User: How does this 77-residue minibinder sit on its target, a DUF4440 domain-containing protein from Actinomycetota?

Target: MDYIASRPHRCNEKPDQRRRSMPSADARSPADTPEKLHMIIRDAINGTDLDAFCDAHEDDASVVLPPDGATAHGHDEIRAAIVPLLALGPEMETEVVKKLETDGLALTHGLWRLAVTEHGSRSEHRGVGTMVSRQQPDGTWRIVLDDPLSGV

Starting binder: NRDVEVMQRLKDDPEFHARFRREMRESMREQGKSESLIDAILESVDAEVAGFDGSGEFSYTVQLALSFYFDVVLPRQ

Backbone model:
């Protein structure tokens, strides 16, 4: 089954940090590298944290939506598109396998694996996505473009 | 169609609607869903209840919410 990176709007309150994932106290850790965006997205998906997912994206980011490859633009469309994935008990792993970076813009490739449960049936999916991110004035990074279906 | 019956009742019965929202939230919390996700799911249900015209066509989000209601919430009652 599919997954999608989508985010409707900015969230500024943050959470109960802990029970979703790692014992780390950094559930809301800022993305100080482009690679960390992949980990933030993984953790937001695994914790069903819609706000953390949304906050990883620029306000006008564009993302590809599995399975049909439609594009979501902006936080509202992204947010609406990711809700079904988060409702399916997702378990995601990811590994950044390539990075190109220049002038505050980065392109990363992430190898991902995703398990979901729908109607009592568990399924597993995998792929390689491409993410373009941009460094913000405060030094953190945000997603500008994300295509989980891009391939290698 | 059990989905149509629940959606009609959500539209017609404010007391049932309030109970549905509360029980759904409690059960989703027990499963570890975040408050922001729970809010988004319930908002989607509410929006489609408001537009409900008797047809059985619902967004995927609402289909999943109704399945959760029948598979998780009702059996715990």
């Amino acid at each position: 089954m599919d997954y999608i990176a989508s985010r409707p709007h900015r969230c500024n309150e943050k959470p109960d940090q802990r029970r979703r994932s790692m014992p780390s106290a950094d559930a809301r850790s800022p993305a100080d590298t482009p690679e960390k965006l992949h980990m933030i997205i993984r953790d937001a998906i695994n914790g069903t944290d819609l706000d953390a997912f949304c906050d990883a994206h620029e306000d006008d980011a564009s993302v590809v939506l599995p399975p049909d490859g439609a594009t979501a633009h902006g936080h509202d469309e992204i947010r609406a598109a990711i809700v079904p994935l988060l409702a399916l008990g997702p378990e995601m792993e990811t590994e950044v396998v390539k990075k190109l970076e220049t002038d505050g813009l980065a392109l990363t490739h992430g190898l991902w694996r995703l398990a979901v449960t729908e109607h009592g049936s568990r399924s597993e999916h995998r792929g390689v996505g491409t993410m373009v991110s941009r460094q913000q004035p405060d030094g953190t990074w945000r997603i500008v473009l994300d295509d989980p279906l891009s391939g290698v | 169609n059990r989905d149509v019956e629940v959606m009609q009742r959500l539209k017609d019965d404010p007391e049932f609607h309030a109970r549905f929202r509360r029980e759904m939230r409690e059960s989703m919390r027990e499963q570890g869903k975040s408050e922001s996700l729970i809010d988004a799911i319930l908002e989607s249900v509410d929006a489609e209840v408001a537009g409900f015209d008797g047809s059985g066509e619902f967004s995927y989000t609402v289909q999943l919410a109704l399945s959760f209601y029948f598979d998780v919430v009702l059996p715990r009652q």

Advisor: Every structure and binding outcome here is computed, not measured. In a binder loop, K33 rests against target A87, and S34 hydrogen-bonds with target T48. On binder helix 3, S36 hydrogen-bonds to the backbone of target L50 and D51, while L37 nestles among target T48, V83 and L86. On helix 4, Y60 lies against target P84 and hydrogen-bonds to target E118, T61 meets target V83, and L64 covers target P84 and L88.

User: Would Y60R hurt the binder's grip?

Advisor: No, it is predicted to improve it. Arginine keeps the tyrosine's contact with target P84 and turns the hydrogen bond to target E118 into a salt bridge. A long, positive side chain probably suits this acidic neighbour. This design becomes the current lead.

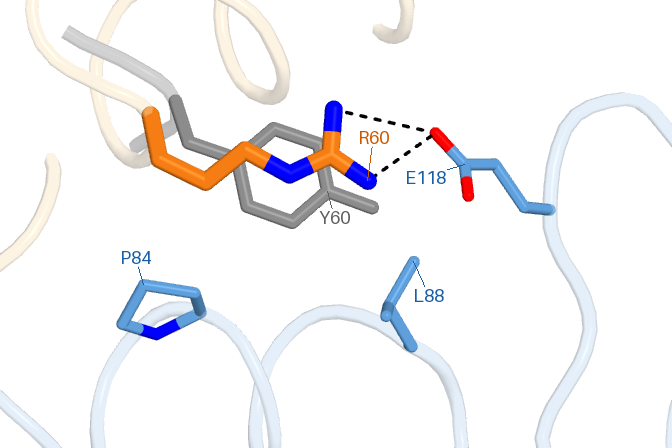
Y60R beside target P84, L88 and E118, with the old side chain gray, the new one orange and target residues blue. Dashes in these pictures mark polar contacts in a single prediction; a bond that most other predictions lack is treated as absent in the text.

User: Is I41L+D71K a stronger binder?

Advisor: No, it is modelled as weaker. On helix 3, L41 presses against target V83 and A87, which isoleucine only grazes, but binder K33 loses its contact with A87. On helix 4, position 71 still just brushes target H119. Either edit could be responsible.

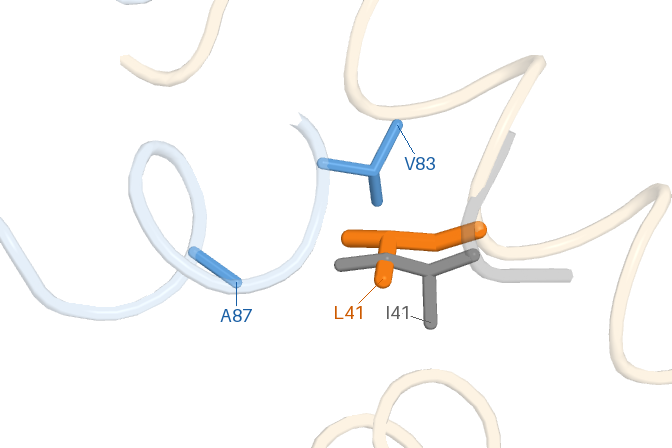
I41L beside target V83 and A87.

User: Would K33R+I41L bind better or worse than the current lead?

Advisor: Worse, by prediction. R33 reaches target T48 and hydrogen-bonds to the backbone of target A87. Binder L41 and L64 also settle against A87, but binder L37 loses target V83. This design and the previous one both carry L41 and shed an existing contact, so leucine may disturb the fit.

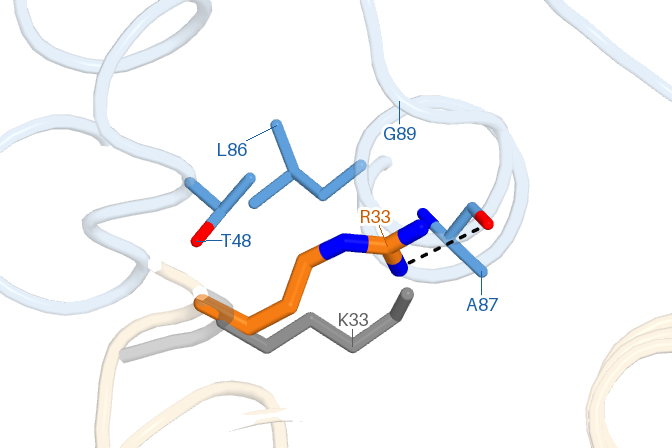
K33R beside target T48, L86 and A87.

User: Would K33E+L64D weaken the grip?

Advisor: Yes, predicted binding falls sharply, with no reliable placement on the target. Acids replace side chains lying against target A87, P84 and L88. Burying charge on that nonpolar surface is probably costly, though the edits are not separated.

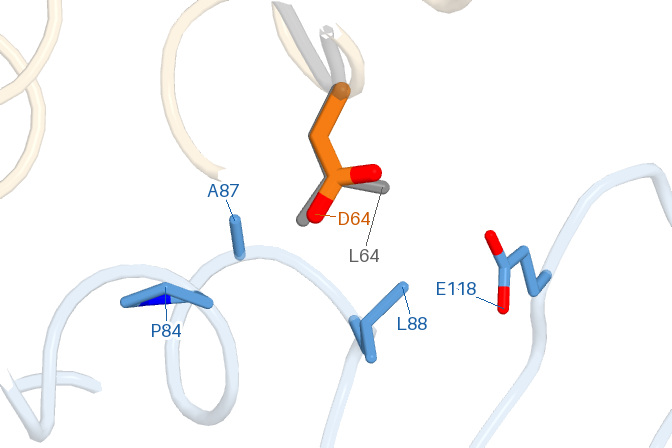
L64D laid onto the earlier pose, near target P84 and L88.

User: Does S34K+T61F bind more strongly?

Advisor: No, it is predicted to be far weaker, and its position is uncertain. Larger residues replace the serine bonded to target T48 and the threonine against target V83, so either site may be crowded.

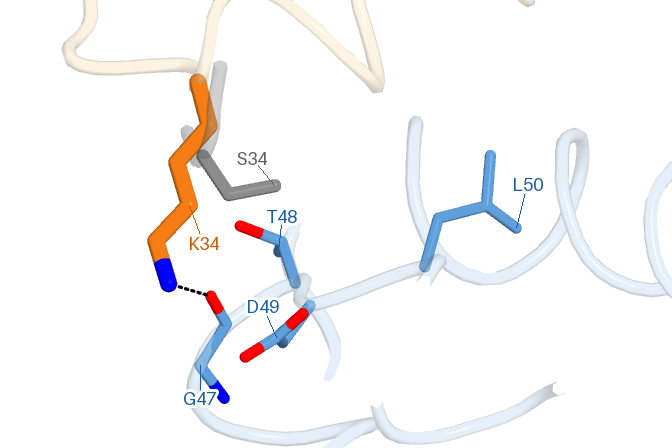
S34K beside target G47, T48 and D49.

User: Would R60S bind better or worse?

Advisor: Far worse in the prediction, with no dependable bound structure. Serine is uncharged and probably too short to replace either the salt bridge to target E118 or the contact with target P84.

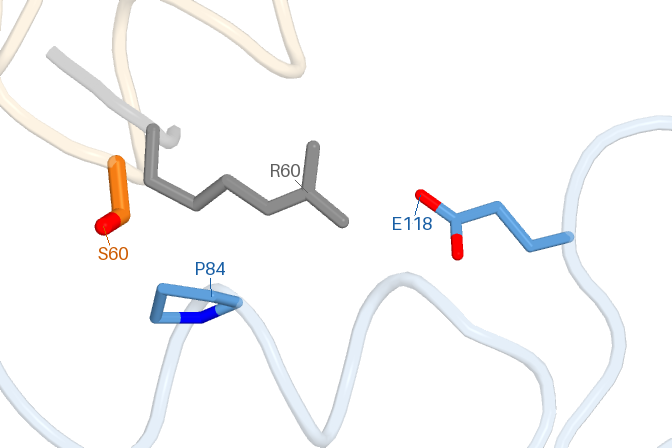
R60S beside target P84 and E118.

User: Would S36G+I41T hurt binding?

Advisor: Yes, the computed loss is large, and no clear docking emerges. Glycine removes the hydroxyl bonded to target L50's backbone and may loosen helix 3. Threonine adds polarity near target V83 and A87. Either could matter.

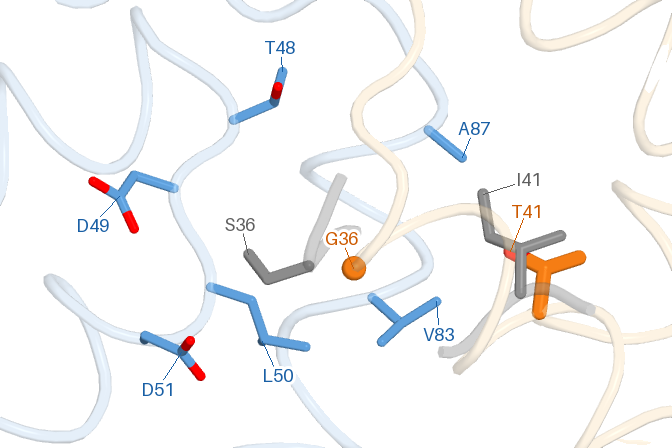
S36G+I41T near target L50, D51, V83 and A87.

User: Is K33F+R60S a stronger binder?

Advisor: No, it is expected to be much weaker and cannot be placed reliably. R60S alone already causes a large drop, presumably by giving up target E118 and P84, so this says little about phenylalanine beside target A87.

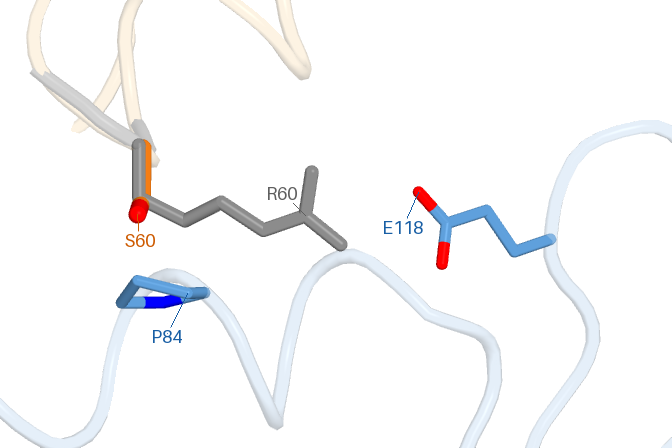
R60S laid onto the earlier pose, near target P84 and E118.

User: Does L37R+A40M fare better or worse?

Advisor: Much worse, as modelled, with no settled arrangement. Arginine brings charge to leucine's largely nonpolar niche among target T48, V83 and L86. Methionine adds bulk on helix 3, where alanine skims target L50 and V83. Both are plausible causes.

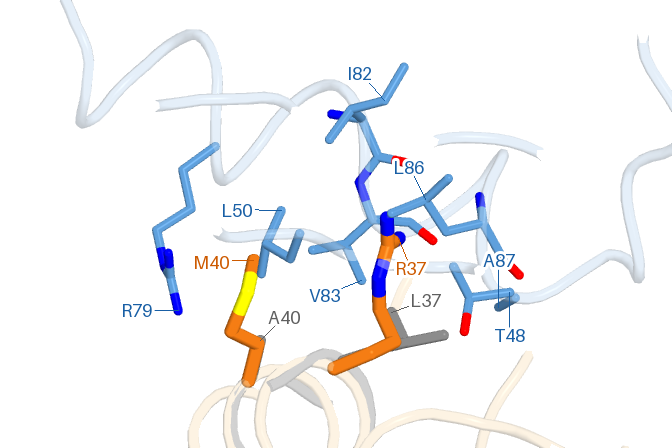
L37R+A40M laid onto the earlier pose, near target T48, L50, V83 and L86.

User: Would S34Y+S67N hurt the binder's grip?

Advisor: Yes, it is predicted to weaken it greatly, leaving the binder's location in doubt. In the loop, a bulky tyrosine probably cannot reproduce serine's close hydrogen bond to target T48's backbone. On helix 4, asparagine replaces a serine that only brushes target H119. That makes S34Y the likelier cause, though neither edit appears alone.

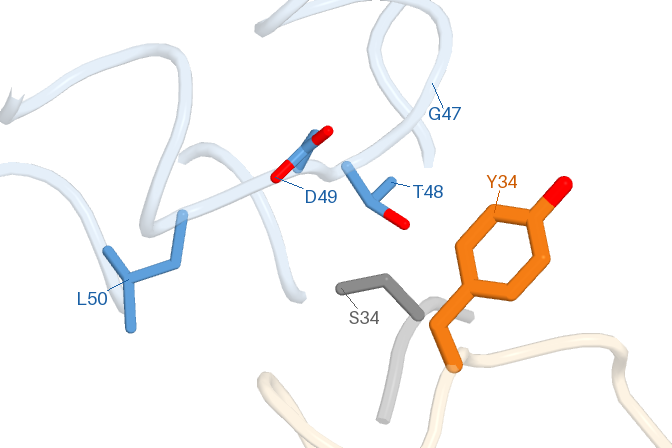
S34Y beside target G47, T48, D49 and L50.

User: Would Q31R+K33R loosen the binder's hold?

Advisor: No, it is predicted to tighten it. Where lysine simply leans on target A87, R33 hydrogen-bonds to its backbone, and binder D71 gains a hydrogen bond to target H119. Position 31, on helix 2, has no lasting target contact before or after, so contacts cannot explain any part it plays. Both edits join Y60R in the current lead.

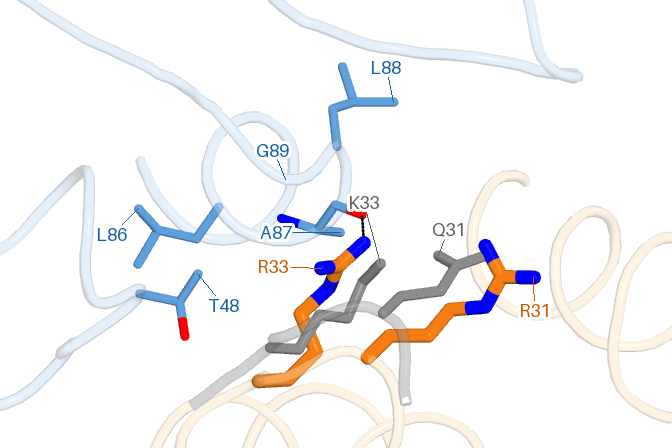
Q31R+K33R, with target T48, L86 and A87.

User: Is L37Q a stronger binder?

Advisor: No, it is computed to be far weaker, with no trustworthy pose. Glutamine's polar amide is probably a poor substitute for leucine against target T48, V83 and L86. This single edit points to binder L37 as a hydrophobic anchor.

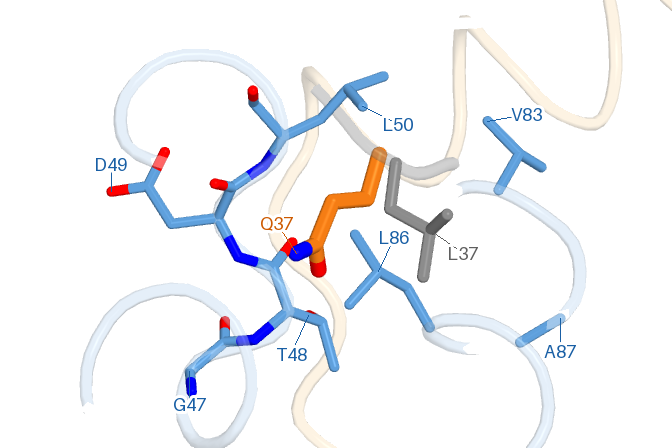
L37Q laid onto the earlier pose, near target T48, V83 and L86.

User: Would R33Q bind better or worse than the current lead?

Advisor: Worse, according to the prediction. Glutamine only grazes target T48 and A87, and the hydrogen bond to A87's backbone disappears. Glutamine can donate such bonds too, so arginine's advantage may lie in its reach.

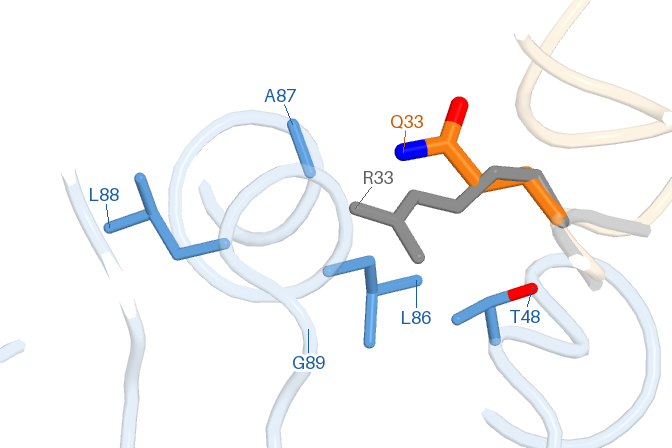
R33Q beside target T48 and A87.

User: Would T61F hurt the grip?

Advisor: Yes, predicted binding drops steeply, leaving the placement unresolved. Threonine fits against target V83, where an aromatic ring probably lacks room. This edit could account for the S34K+T61F result by itself, so the effect of S34K remains unknown.

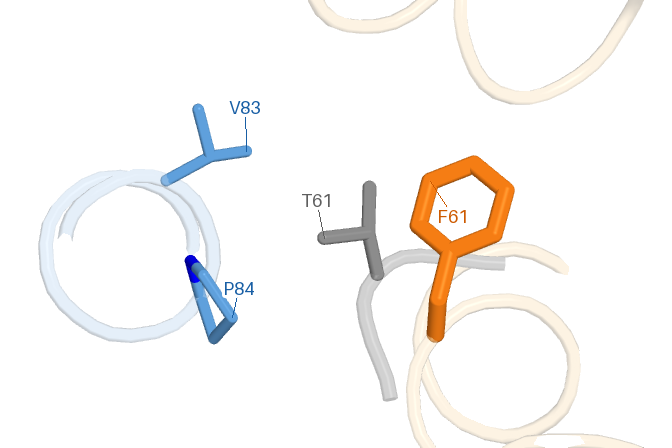
T61F laid onto the earlier pose, near target V83 and P84.

User: Does R33L+S34A bind more tightly?

Advisor: No, it is modelled as far weaker, without a convincing complex. The old side chains hydrogen-bond to the backbone of target A87 and T48, which neither new one can do. That probably unfastens the loop, though each edit's share is unknown.

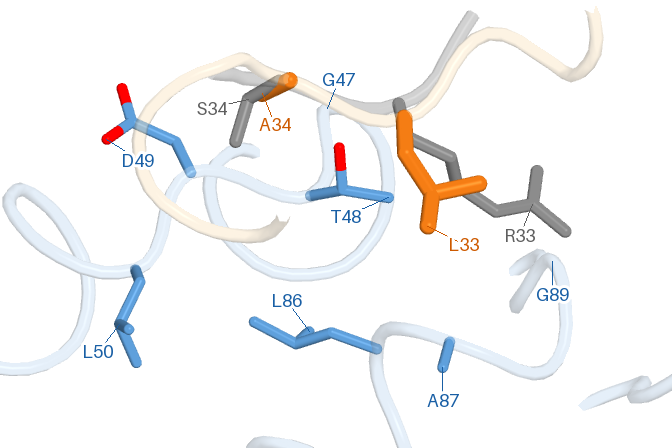
R33L+S34A near target T48, D49 and A87.

User: Would I41V+D71E bind better or worse?

Advisor: Better, by prediction. E71 keeps the hydrogen bond to target H119, perhaps more comfortably given its extra length. The smaller V41 skims target V83 and leaves A87, while binder S36 gains contact with target D51. These modest shifts do not single out either edit. Both enter the current lead.

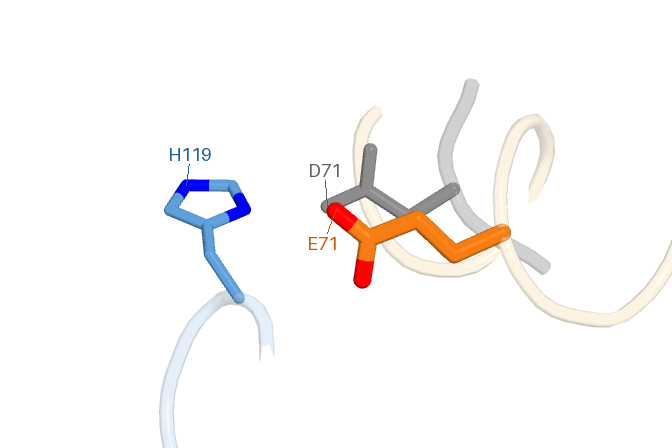
D71E beside target H119.

User: Would R60K+E71D weaken binding?

Advisor: Yes, it is expected to. Lysine preserves the contact with target P84 and the salt bridge to target E118, but the shorter D71 loses the hydrogen bond to target H119. That suggests position 71 matters, although aspartate makes this bond in an earlier design and R60K may also contribute.

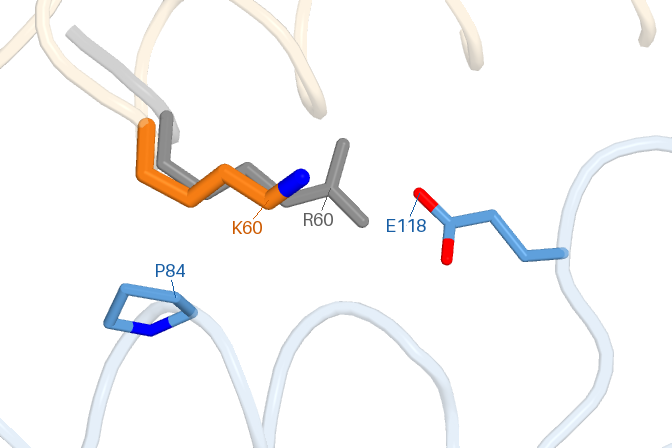
R60K beside target P84 and E118.

User: Is L37Y+T61D a stronger binder?

Advisor: No, it is predicted to be far weaker, with no well-defined pose. Both original residues touch target V83. Tyrosine may overfill leucine's niche, while aspartate puts charge against a nonpolar surface.

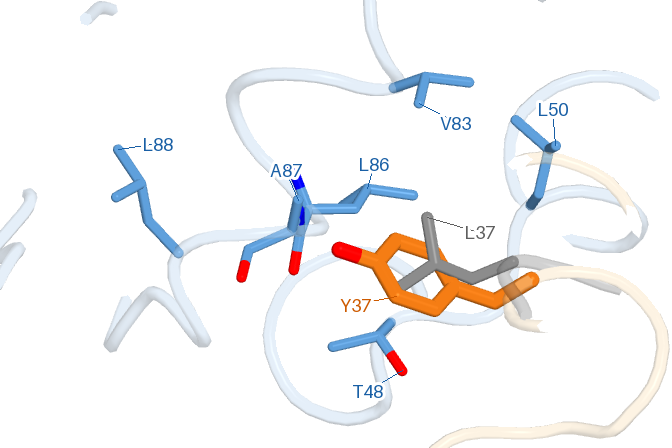
L37Y laid onto the earlier pose, near target T48, V83 and L86.

User: Does L37T+L64M bind better or worse?

Advisor: Far worse, as computed. T37 hydrogen-bonds to target T48's backbone and meets target L86 and A87, but gives up V83. M64 keeps target L88 while trading P84 for A87. Binder A40 and E71 gain packing, yet binder S36 lets go of target D51, and binder R60 loses its salt bridge to target E118. Together, the edits seem to shift the whole interface.

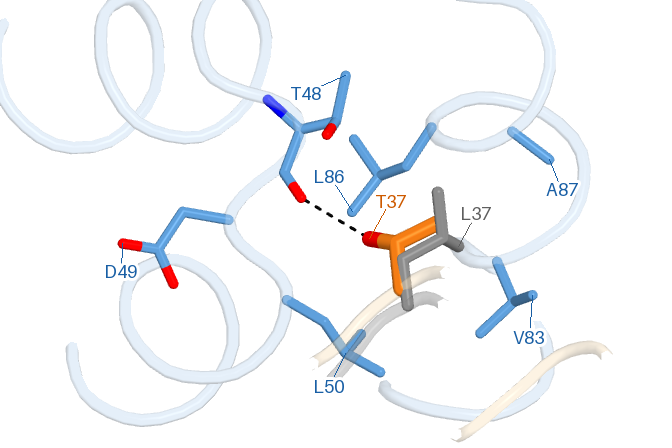
L37T beside target T48, V83, L86 and A87.

User: Which design comes out best overall?

Advisor: The one carrying Q31R+K33R+I41V+Y60R+D71E. It is predicted to bind far better than the start, and its interface is modelled with confidence.

Final binder: NRDVEVMQRLKDDPEFHARFRREMRESMRERGRSESLIDAVLESVDAEVAGFDGSGEFSRTVQLALSFYFEVVLPRQ

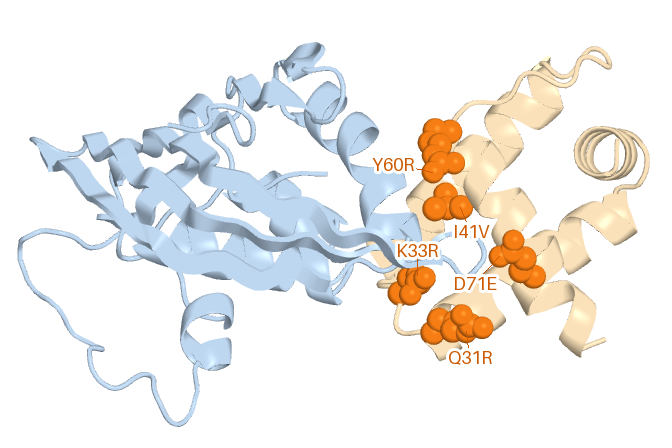
The final complex, with the target pale blue, the binder pale orange and the changed side chains as orange spheres.

User: What does this target want from a binder?

Advisor: The predictions favor a snug, largely nonpolar centre: binder L37 against target T48, V83 and L86, a compact T61 on target V83, and L64 over target P84 and L88. Around it, they favor long, charged side chains, with R60 pairing with target E118, R33 reaching target A87's backbone, and E71 bonding to target H119. The small hydroxyl side chains of binder S34 and S36 hold the target backbone at T48, L50 and D51.

Single edits argue against polarity at binder position 37, aromatic bulk at 61, and shorter, neutral residues at 33 or 60. Combined edits suggest, less firmly, keeping both serines and avoiding charge at 64 or leucine at 41.